Researcher: The target is a hemerythrin-like domain-containing protein from Sphaerotilaceae.

Its sequence is: MPRTSRAAQSAREQVLTDLKNDHKRVKKAYKDFEKLDSDDPEACRAIVEQVLLELQVHATLEEELLYPAAREALEQADLIDEAEVEHESAHQLIDQLRSLGPEDEKYAARFTVLCEYVLHHVKEEEGELFPALEQARLDWEQIAEAMSARRQELTADPSDDASVATGEGQTAGSLLAADGVSDDGLANSRKI

The starting minibinder is: QPFLDSIDGFADRQRAEGRMTDADFEDYKRRKAAIENAGLTQPQLLQQAQILLEYVFDPAASQ

Modelled complex:
């Protein structure tokens, strides 16, 4: 067996572990949110905003990279179809929370419903989808490389040019995402 | 069901604050039970949970 079987196994483990770590961070943040019995709007907002960002990055990686590869590799696409529908519902609630903001009297309740929905989705993903993917033949090295690069784009330090791609705008193929064009609008022709 | 049970605390607070009458709270319980017994998929359950939440915060406006 050529080197690919061992490298592919390592890449598979990295991809699935990184996704499970995303899940763990959301679970911890939700527990921390539940401990905020006092009305501390700043602390609540900070947790909510961080979770929404992390969920959006996580979902983007799965939707763009993992799910398409999984759909090609699995004989039954039902798990992917179900997961994608669940992602659509989660995105709607994420968008609602961002649009309405912490002044919405239902802010905490909407976040709680989102988190419980996500936790159930996570249980199904880790209990059914990921085990099926471990048995399937995916190009794990390609997936691992693509996911690492995309995650870096979506979470880039502000000193990087592509941080605008953190799930806002969805600028698929837009030349404005990374280049000097995006610096021109407020630079007033900084022809420096 | 833990998913729907997470709404109970909000309903309790709305009732304690006088934003739900006793009759509204009995309707909440009936609506919750109907959702639990409907055999819904998870996306359907989320949709119904959101409708239930809207009822909790404004029982008079809900259908």
């Amino acid at each position: 067996m050529p080197r690919t079987s061992r490298a592919a196994q390592s890449a598979r483990e990295q991809v699935l572990t990184d996704l499970k770590n995303d899940h763990k961070r959301v679970k911890k943040a939700y527990k921390d949110f539940e401990k905020l019995d006092s009305d501390d709007p700043e602390a609540c907002r900070a947790i909510v905003e961080q979770v929404l960002l992390e969920l959006q990055v996580h979902a983007t990686l799965e939707e763009e990279l993992l799910y398409p590869a999984a759909r090609e590799a699995l004989e039954q696409a039902d798990l992917i179809d179900e997961a994608e529908v669940e992602h659509e519902s989660a995105h709607q609630l994420i968008d609602q929370l961002r649009s309405l903001g912490p002044e919405d009297e239902k802010y905490a309740a909407r976040f709680t419903v989102l988190c419980e929905y996500v936790l159930h989705h996570v249980k199904e993903e880790e209990g059914e989808l990921f085990p099926a993917l471990e048995q399937a033949r995916l190009d794990w090295e390609q997936i691992a490389e693509a996911m690492s690069a995309r995650r870096q784009e979506l979470t880039a330090d502000p000193s990087d040019d592509a941080s605008v791609a953190t799930g806002e705008g969805q600028t698929a193929g837009s030349l404005l995402a990374a280049d000097g064009v995006s610096d021109d609008g407020l630079a007033n022709s900084r022809k420096i | 069901q833990p998913f729907l049970d997470s709404i109970d605390g909000f309903a309790d607070r709305q009732r304690a604050e006088g934003r739900m009458t006793d009759a509204d709270f009995e309707d909440y319980k009936r609506r919750k039970a109907a959702i639990e017994n409907a055999g819904l998929t998870q996306p359907q359950l989320l949709q119904q949970a959101q409708i239930l939440l809207e009822y909790v915060f404004d029982p008079a406006a809900s259908q």

Modeller: The structures and binding effects discussed here may be plausible, but all are computed rather than measured.

Researcher: How does p.Leu53Ala, in the binder's third helix, fare?

Modeller: It is strongly disfavored by the calculation. Leu53 rests against target Ala109 and Arg110, whereas the alanine variant cannot be placed reliably on the target. A lone methyl group probably leaves too much of that surface uncovered.

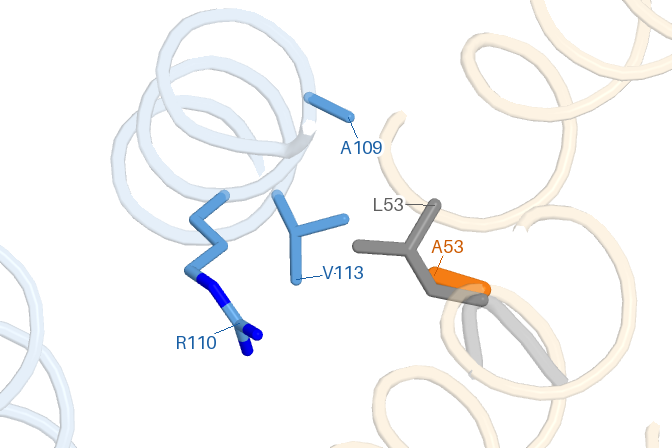
The p.Leu53Ala edit, with the old side chain gray, the new one orange, and target Ala109, Arg110 and Val113 blue. These views use one predicted model apiece and draw its polar contacts as dashes; the text counts only contacts that most of the models share.

Researcher: What about p.Gln50Leu, one turn earlier?

Modeller: The calculation favors it, and this variant becomes the parent sequence, on which edits are now made. Gln50 only grazes target Leu93 and Gln96, while leucine packs against Leu93 and Val113. A nonpolar side chain seems a better match for this hydrophobic patch.

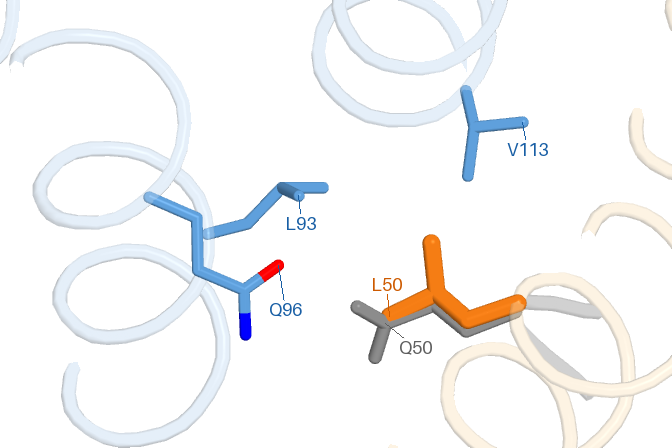
The p.Gln50Leu edit beside target Leu93, Gln96 and Val113.

Researcher: And p.Phe57Arg, further along that helix?

Modeller: It is heavily disfavored. Phe57 lies against target Glu105, Lys106 and Ala109, and with arginine no dependable binding arrangement emerges. Despite the nearby charges, this site may need a ring to cover the hydrocarbon portions of those residues.

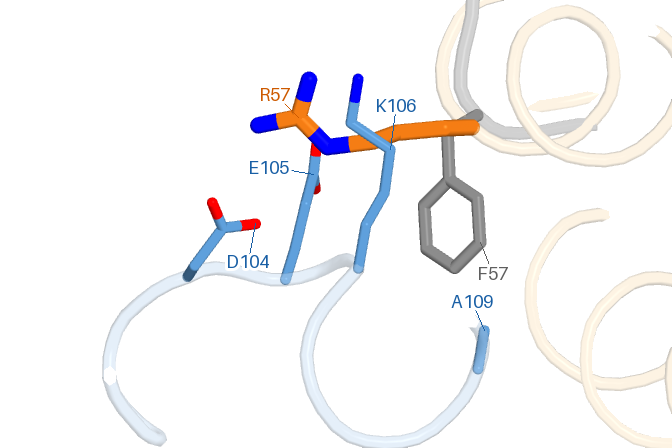
The p.Phe57Arg edit near target Glu105, Lys106 and Ala109.

Researcher: What does p.Gln42Tyr do, early in the third helix?

Modeller: The calculation has no real preference, so the parent sequence stands. Gln42 packs against target His120 and hydrogen-bonds to it. Tyrosine loses that bond but touches both Tyr117 and His120, perhaps an even trade.

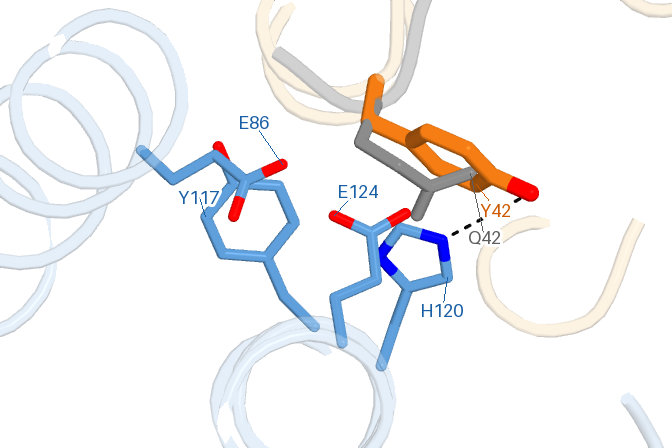
The p.Gln42Tyr edit with target Tyr117 and His120.

Researcher: Suppose the trial is p.Gln42Met/p.Glu54Asp, both in that helix.

Modeller: The pair is favored and joins the parent sequence. Met42 gives up the hydrogen bond and lies against target Tyr117 and His120. The shorter Asp54 keeps glutamate's salt bridges to target Lys106 and Arg110, though not its packing against Lys106. Neither edit appears alone, so neither can take the credit.

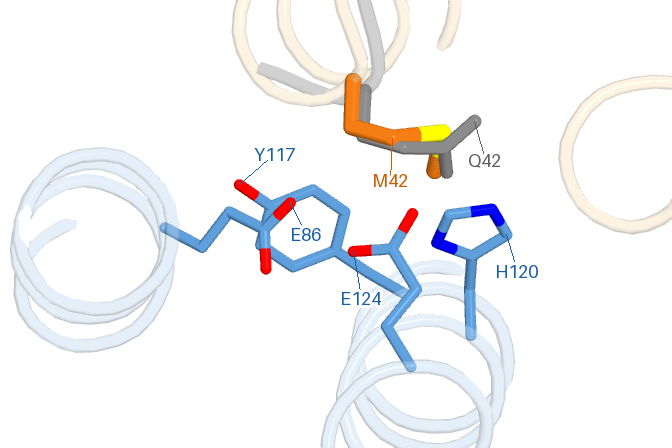
The p.Gln42Met edit with target Tyr117 and His120.

Researcher: How about p.Phe3Tyr/p.Arg19Lys, in the first helix and a loop?

Modeller: That combination is disfavored. Phe3 touches target Glu116, Tyr117 and His120, and tyrosine loses the His120 contact. Lys19 fails to keep arginine's salt bridge to target Glu105. Both edits are chemically conservative, yet either loss could matter.

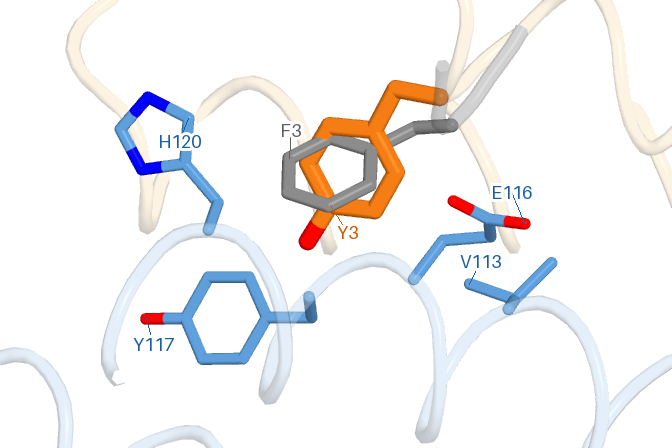
The p.Phe3Tyr edit near target Glu116, Tyr117 and His120.

Researcher: What happens with p.Phe57Arg on the current parent sequence?

Modeller: Again the calculation strongly disfavors it. The ring that covers target Glu105, Lys106 and Ala109 is gone, and the binder's placement becomes uncertain. Met42 and Asp54 in the binder do not compensate.

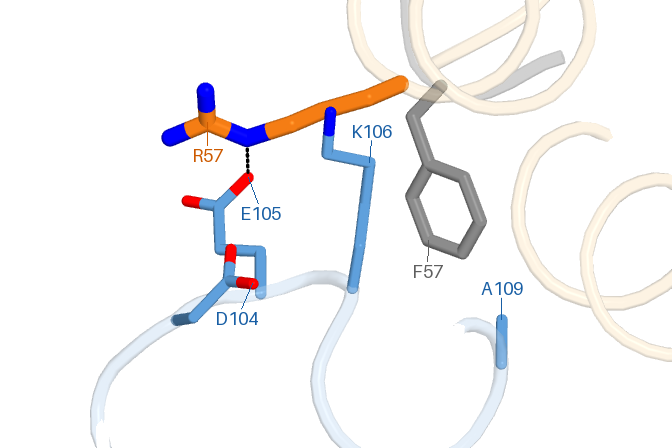
The p.Phe57Arg edit beside target Asp104, Glu105, Lys106 and Ala109.

Researcher: And p.Ile7Val/p.Leu46Tyr, in the first and third helices?

Modeller: This pair is disfavored by a wide margin. Shortening Ile7 removes its steady contact with target Val113. Tyr46 keeps leucine's contacts with target Ser89 and Tyr117, adds Leu93 and Val113, and hydrogen-bonds to the Ser89 backbone. Extra contacts are no guarantee: the cost may come from valine's short reach, tyrosine's bulk, or both.

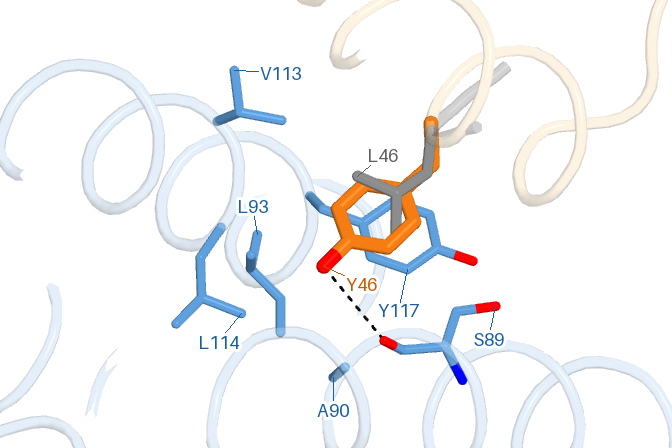
The p.Leu46Tyr edit among target Ser89, Leu93, Val113 and Tyr117.

Researcher: What does p.Ile7Phe give by itself?

Modeller: A strongly disfavored variant. Phenylalanine touches target Val113, as isoleucine does, but contacts shift elsewhere. Binder Pro43 loses target Glu86, and binder Leu46 exchanges target Ser89 for Leu93. The larger ring may push the binder out of its seating.

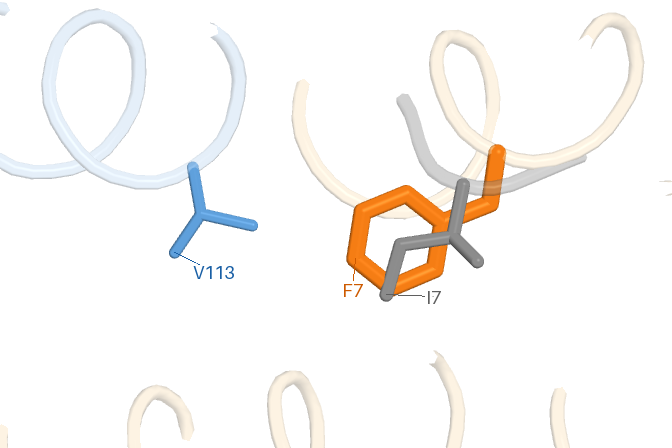
The p.Ile7Phe edit next to target Val113.

Researcher: How does p.Leu50Asp compare with the parent sequence?

Modeller: The calculation disfavors it. Aspartate trades leucine's packing against target Leu93 and Val113 for a salt bridge to Arg110. Binder Leu46 and Leu53 pick up those two hydrophobic residues, but apparently this does not repay putting a charge beside a nonpolar patch.

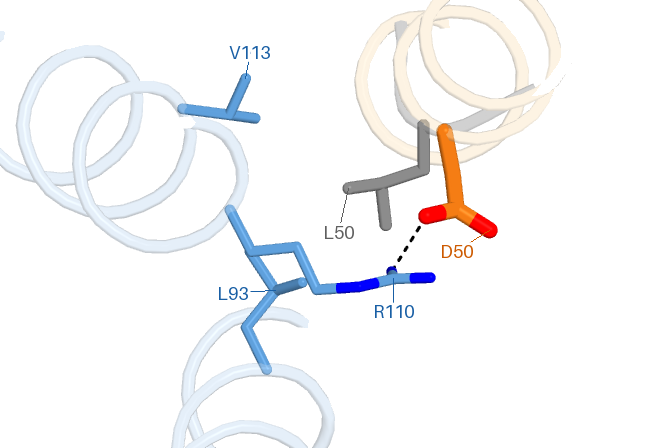
The p.Leu50Asp edit with target Leu93, Arg110 and Val113.

Researcher: Back in the first helix, what of p.Phe3Met?

Modeller: It is favored and is carried into the parent sequence. Methionine keeps the contacts with target Glu116 and Tyr117 and reaches Val113 in place of His120. Its flexible chain may fit the hydrophobic surface more closely than a rigid ring.

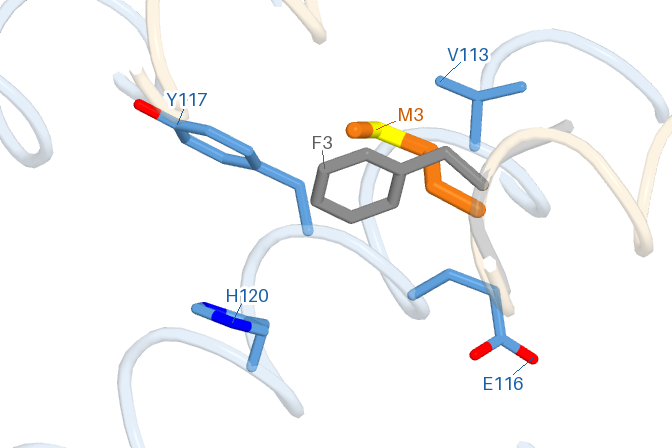
The p.Phe3Met edit near target Val113, Glu116, Tyr117 and His120.

Researcher: And p.Leu50Pro?

Modeller: Proline is disfavored here. It loses leucine's packing against target Leu93 and Val113, and binder Asp54 loses its salt bridge to target Arg110. Lacking a backbone amide hydrogen, proline may also distort the helix, which could explain the effect one turn away.

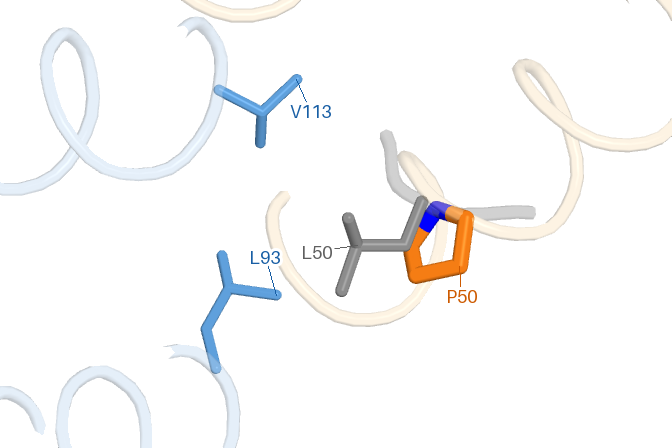
The p.Leu50Pro edit beside target Leu93 and Val113.

Researcher: What comes of p.Leu46Val?

Modeller: The calculation disfavors it, so Leu46 stays. Valine retains target Tyr117 but touches Leu93 instead of Ser89. It is shorter and branches close to the backbone, which may suit both this site and the helix less well.

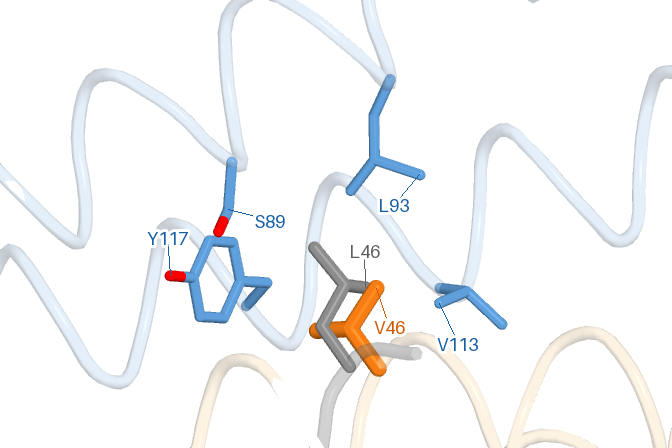
The p.Leu46Val edit among target Ser89, Leu93 and Tyr117.

Researcher: How is p.Ser6Ala, in the first helix, judged?

Modeller: It is neither favored nor disfavored, and Ser6 remains. Serine only brushes target Thr112, Val113 and Glu116, and alanine makes similarly faint contact with Tyr30, Thr112 and Glu116. The hydroxyl appears to contribute little.

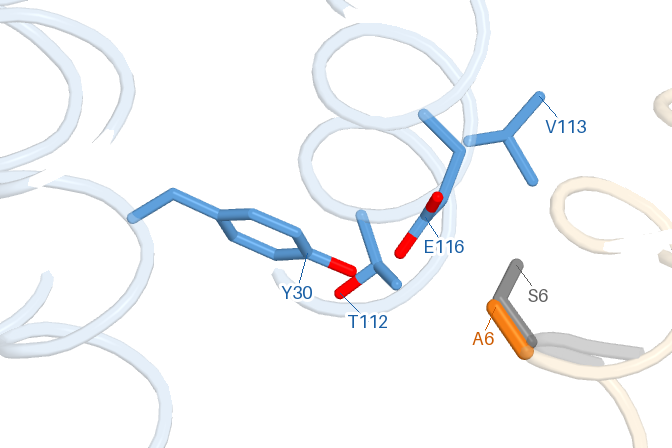
The p.Ser6Ala edit near target Tyr30, Thr112, Val113 and Glu116.

Researcher: What about p.Ala49Ile/p.Phe57Leu, in the third helix?

Modeller: Together they are sharply disfavored. Ile49 presses against target Val113, which alanine scarcely reaches, while Leu57 keeps target Glu105 and Lys106 but loses Ala109. Binder Ile7 and Pro43 also lose target Val113 and Glu86, respectively. Crowding and the missing ring are both plausible causes, and this trial cannot separate them.

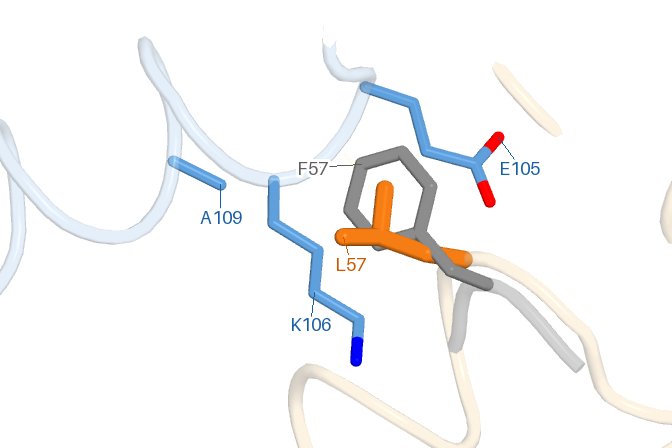
The p.Phe57Leu edit with target Glu105, Lys106 and Ala109.

Researcher: Where does p.Met42Leu land?

Modeller: About level with the parent sequence, which keeps Met42. Leucine holds methionine's contacts with target Tyr117 and His120 and adds Glu86 and His121. The contacts do not explain why this brings no gain.

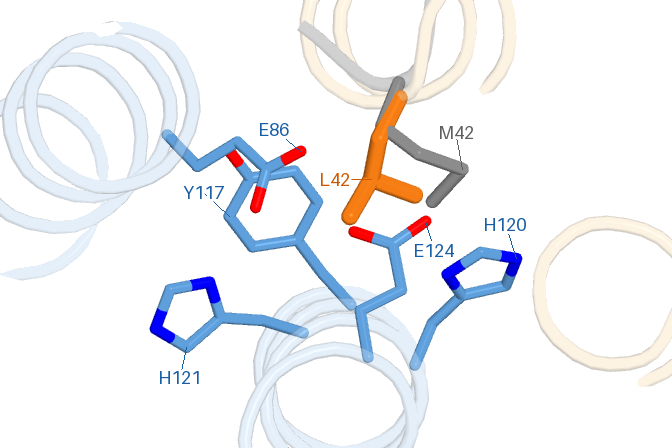
The p.Met42Leu edit among target Glu86, Tyr117, His120 and His121.

Researcher: And p.Arg13Gly, in the first helix?

Modeller: The calculation is essentially indifferent, and the edit is not kept. Neither residue makes a lasting contact with the target, which probably explains the tolerance, although glycine generally makes helices less stable.

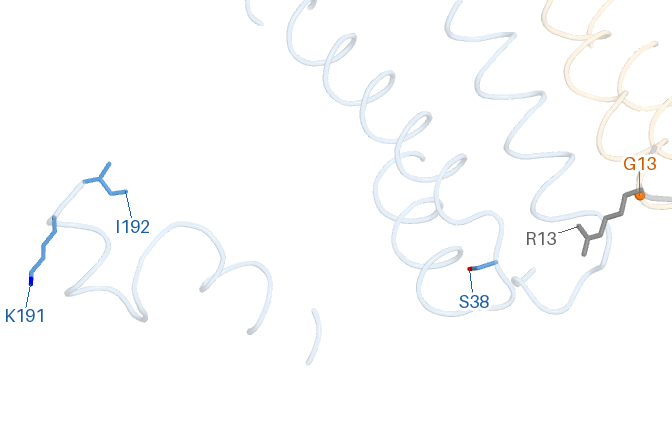
The p.Arg13Gly edit with target Ser38, Lys191 and Ile192.

Researcher: What does p.Ala49Ile do alone?

Modeller: It is disfavored, so Ala49 stays. A glancing contact with target Val113 again becomes direct packing, possibly crowding a residue that other binder side chains already cover. The penalty is smaller than for p.Ala49Ile/p.Phe57Leu, suggesting that losing Phe57 adds to the cost in that pair.

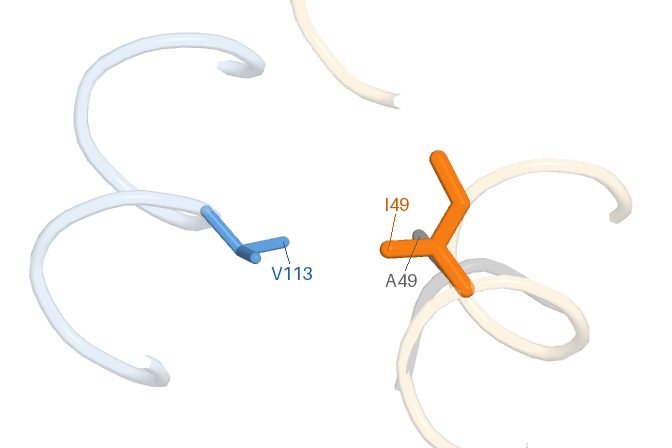
The p.Ala49Ile edit next to target Val113.

Researcher: Which design ranks best overall?

Modeller: The one carrying p.Phe3Met/p.Gln42Met/p.Gln50Leu/p.Glu54Asp. The calculation strongly favors it over the start, and its interface is predicted with confidence.

Its sequence is: QPMLDSIDGFADRQRAEGRMTDADFEDYKRRKAAIENAGLTMPQLLQQALILLDYVFDPAASQ

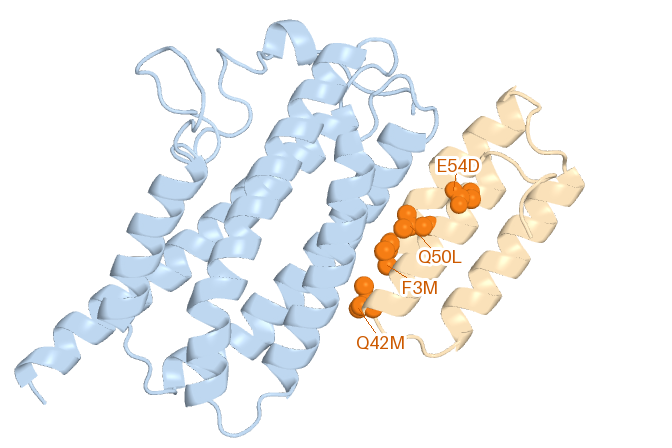
The final complex, with the target pale blue, the binder pale orange, and side chains that differ from the start as orange spheres.

Researcher: What does this target want from a binder?

Modeller: The predictions favor closely fitted nonpolar side chains around target Leu93, Val113 and Tyr117. The binder's first helix supplies flexible Met3 and medium-sized Ile7, and its third supplies Leu46 and Leu50. Nearby, binder Phe10 covers target Ala108, Ala109 and Thr112.

At one end of the site, the predictions favor binder Leu53 and aromatic Phe57 around target Ala109, with an acidic residue at binder position 54 pairing with target Lys106 and Arg110. At the other end, binder Pro43 meets target Val85 and Glu86, while position 42 accepts methionine or leucine against target Tyr117 and His120.

They disfavor shrinking binder Leu46 or Leu53, enlarging Ile7 or Ala49, replacing the Phe57 ring with arginine, and putting aspartate or proline at position 50. For predicted binding, a side chain's fit appears to matter more than how many target residues it touches.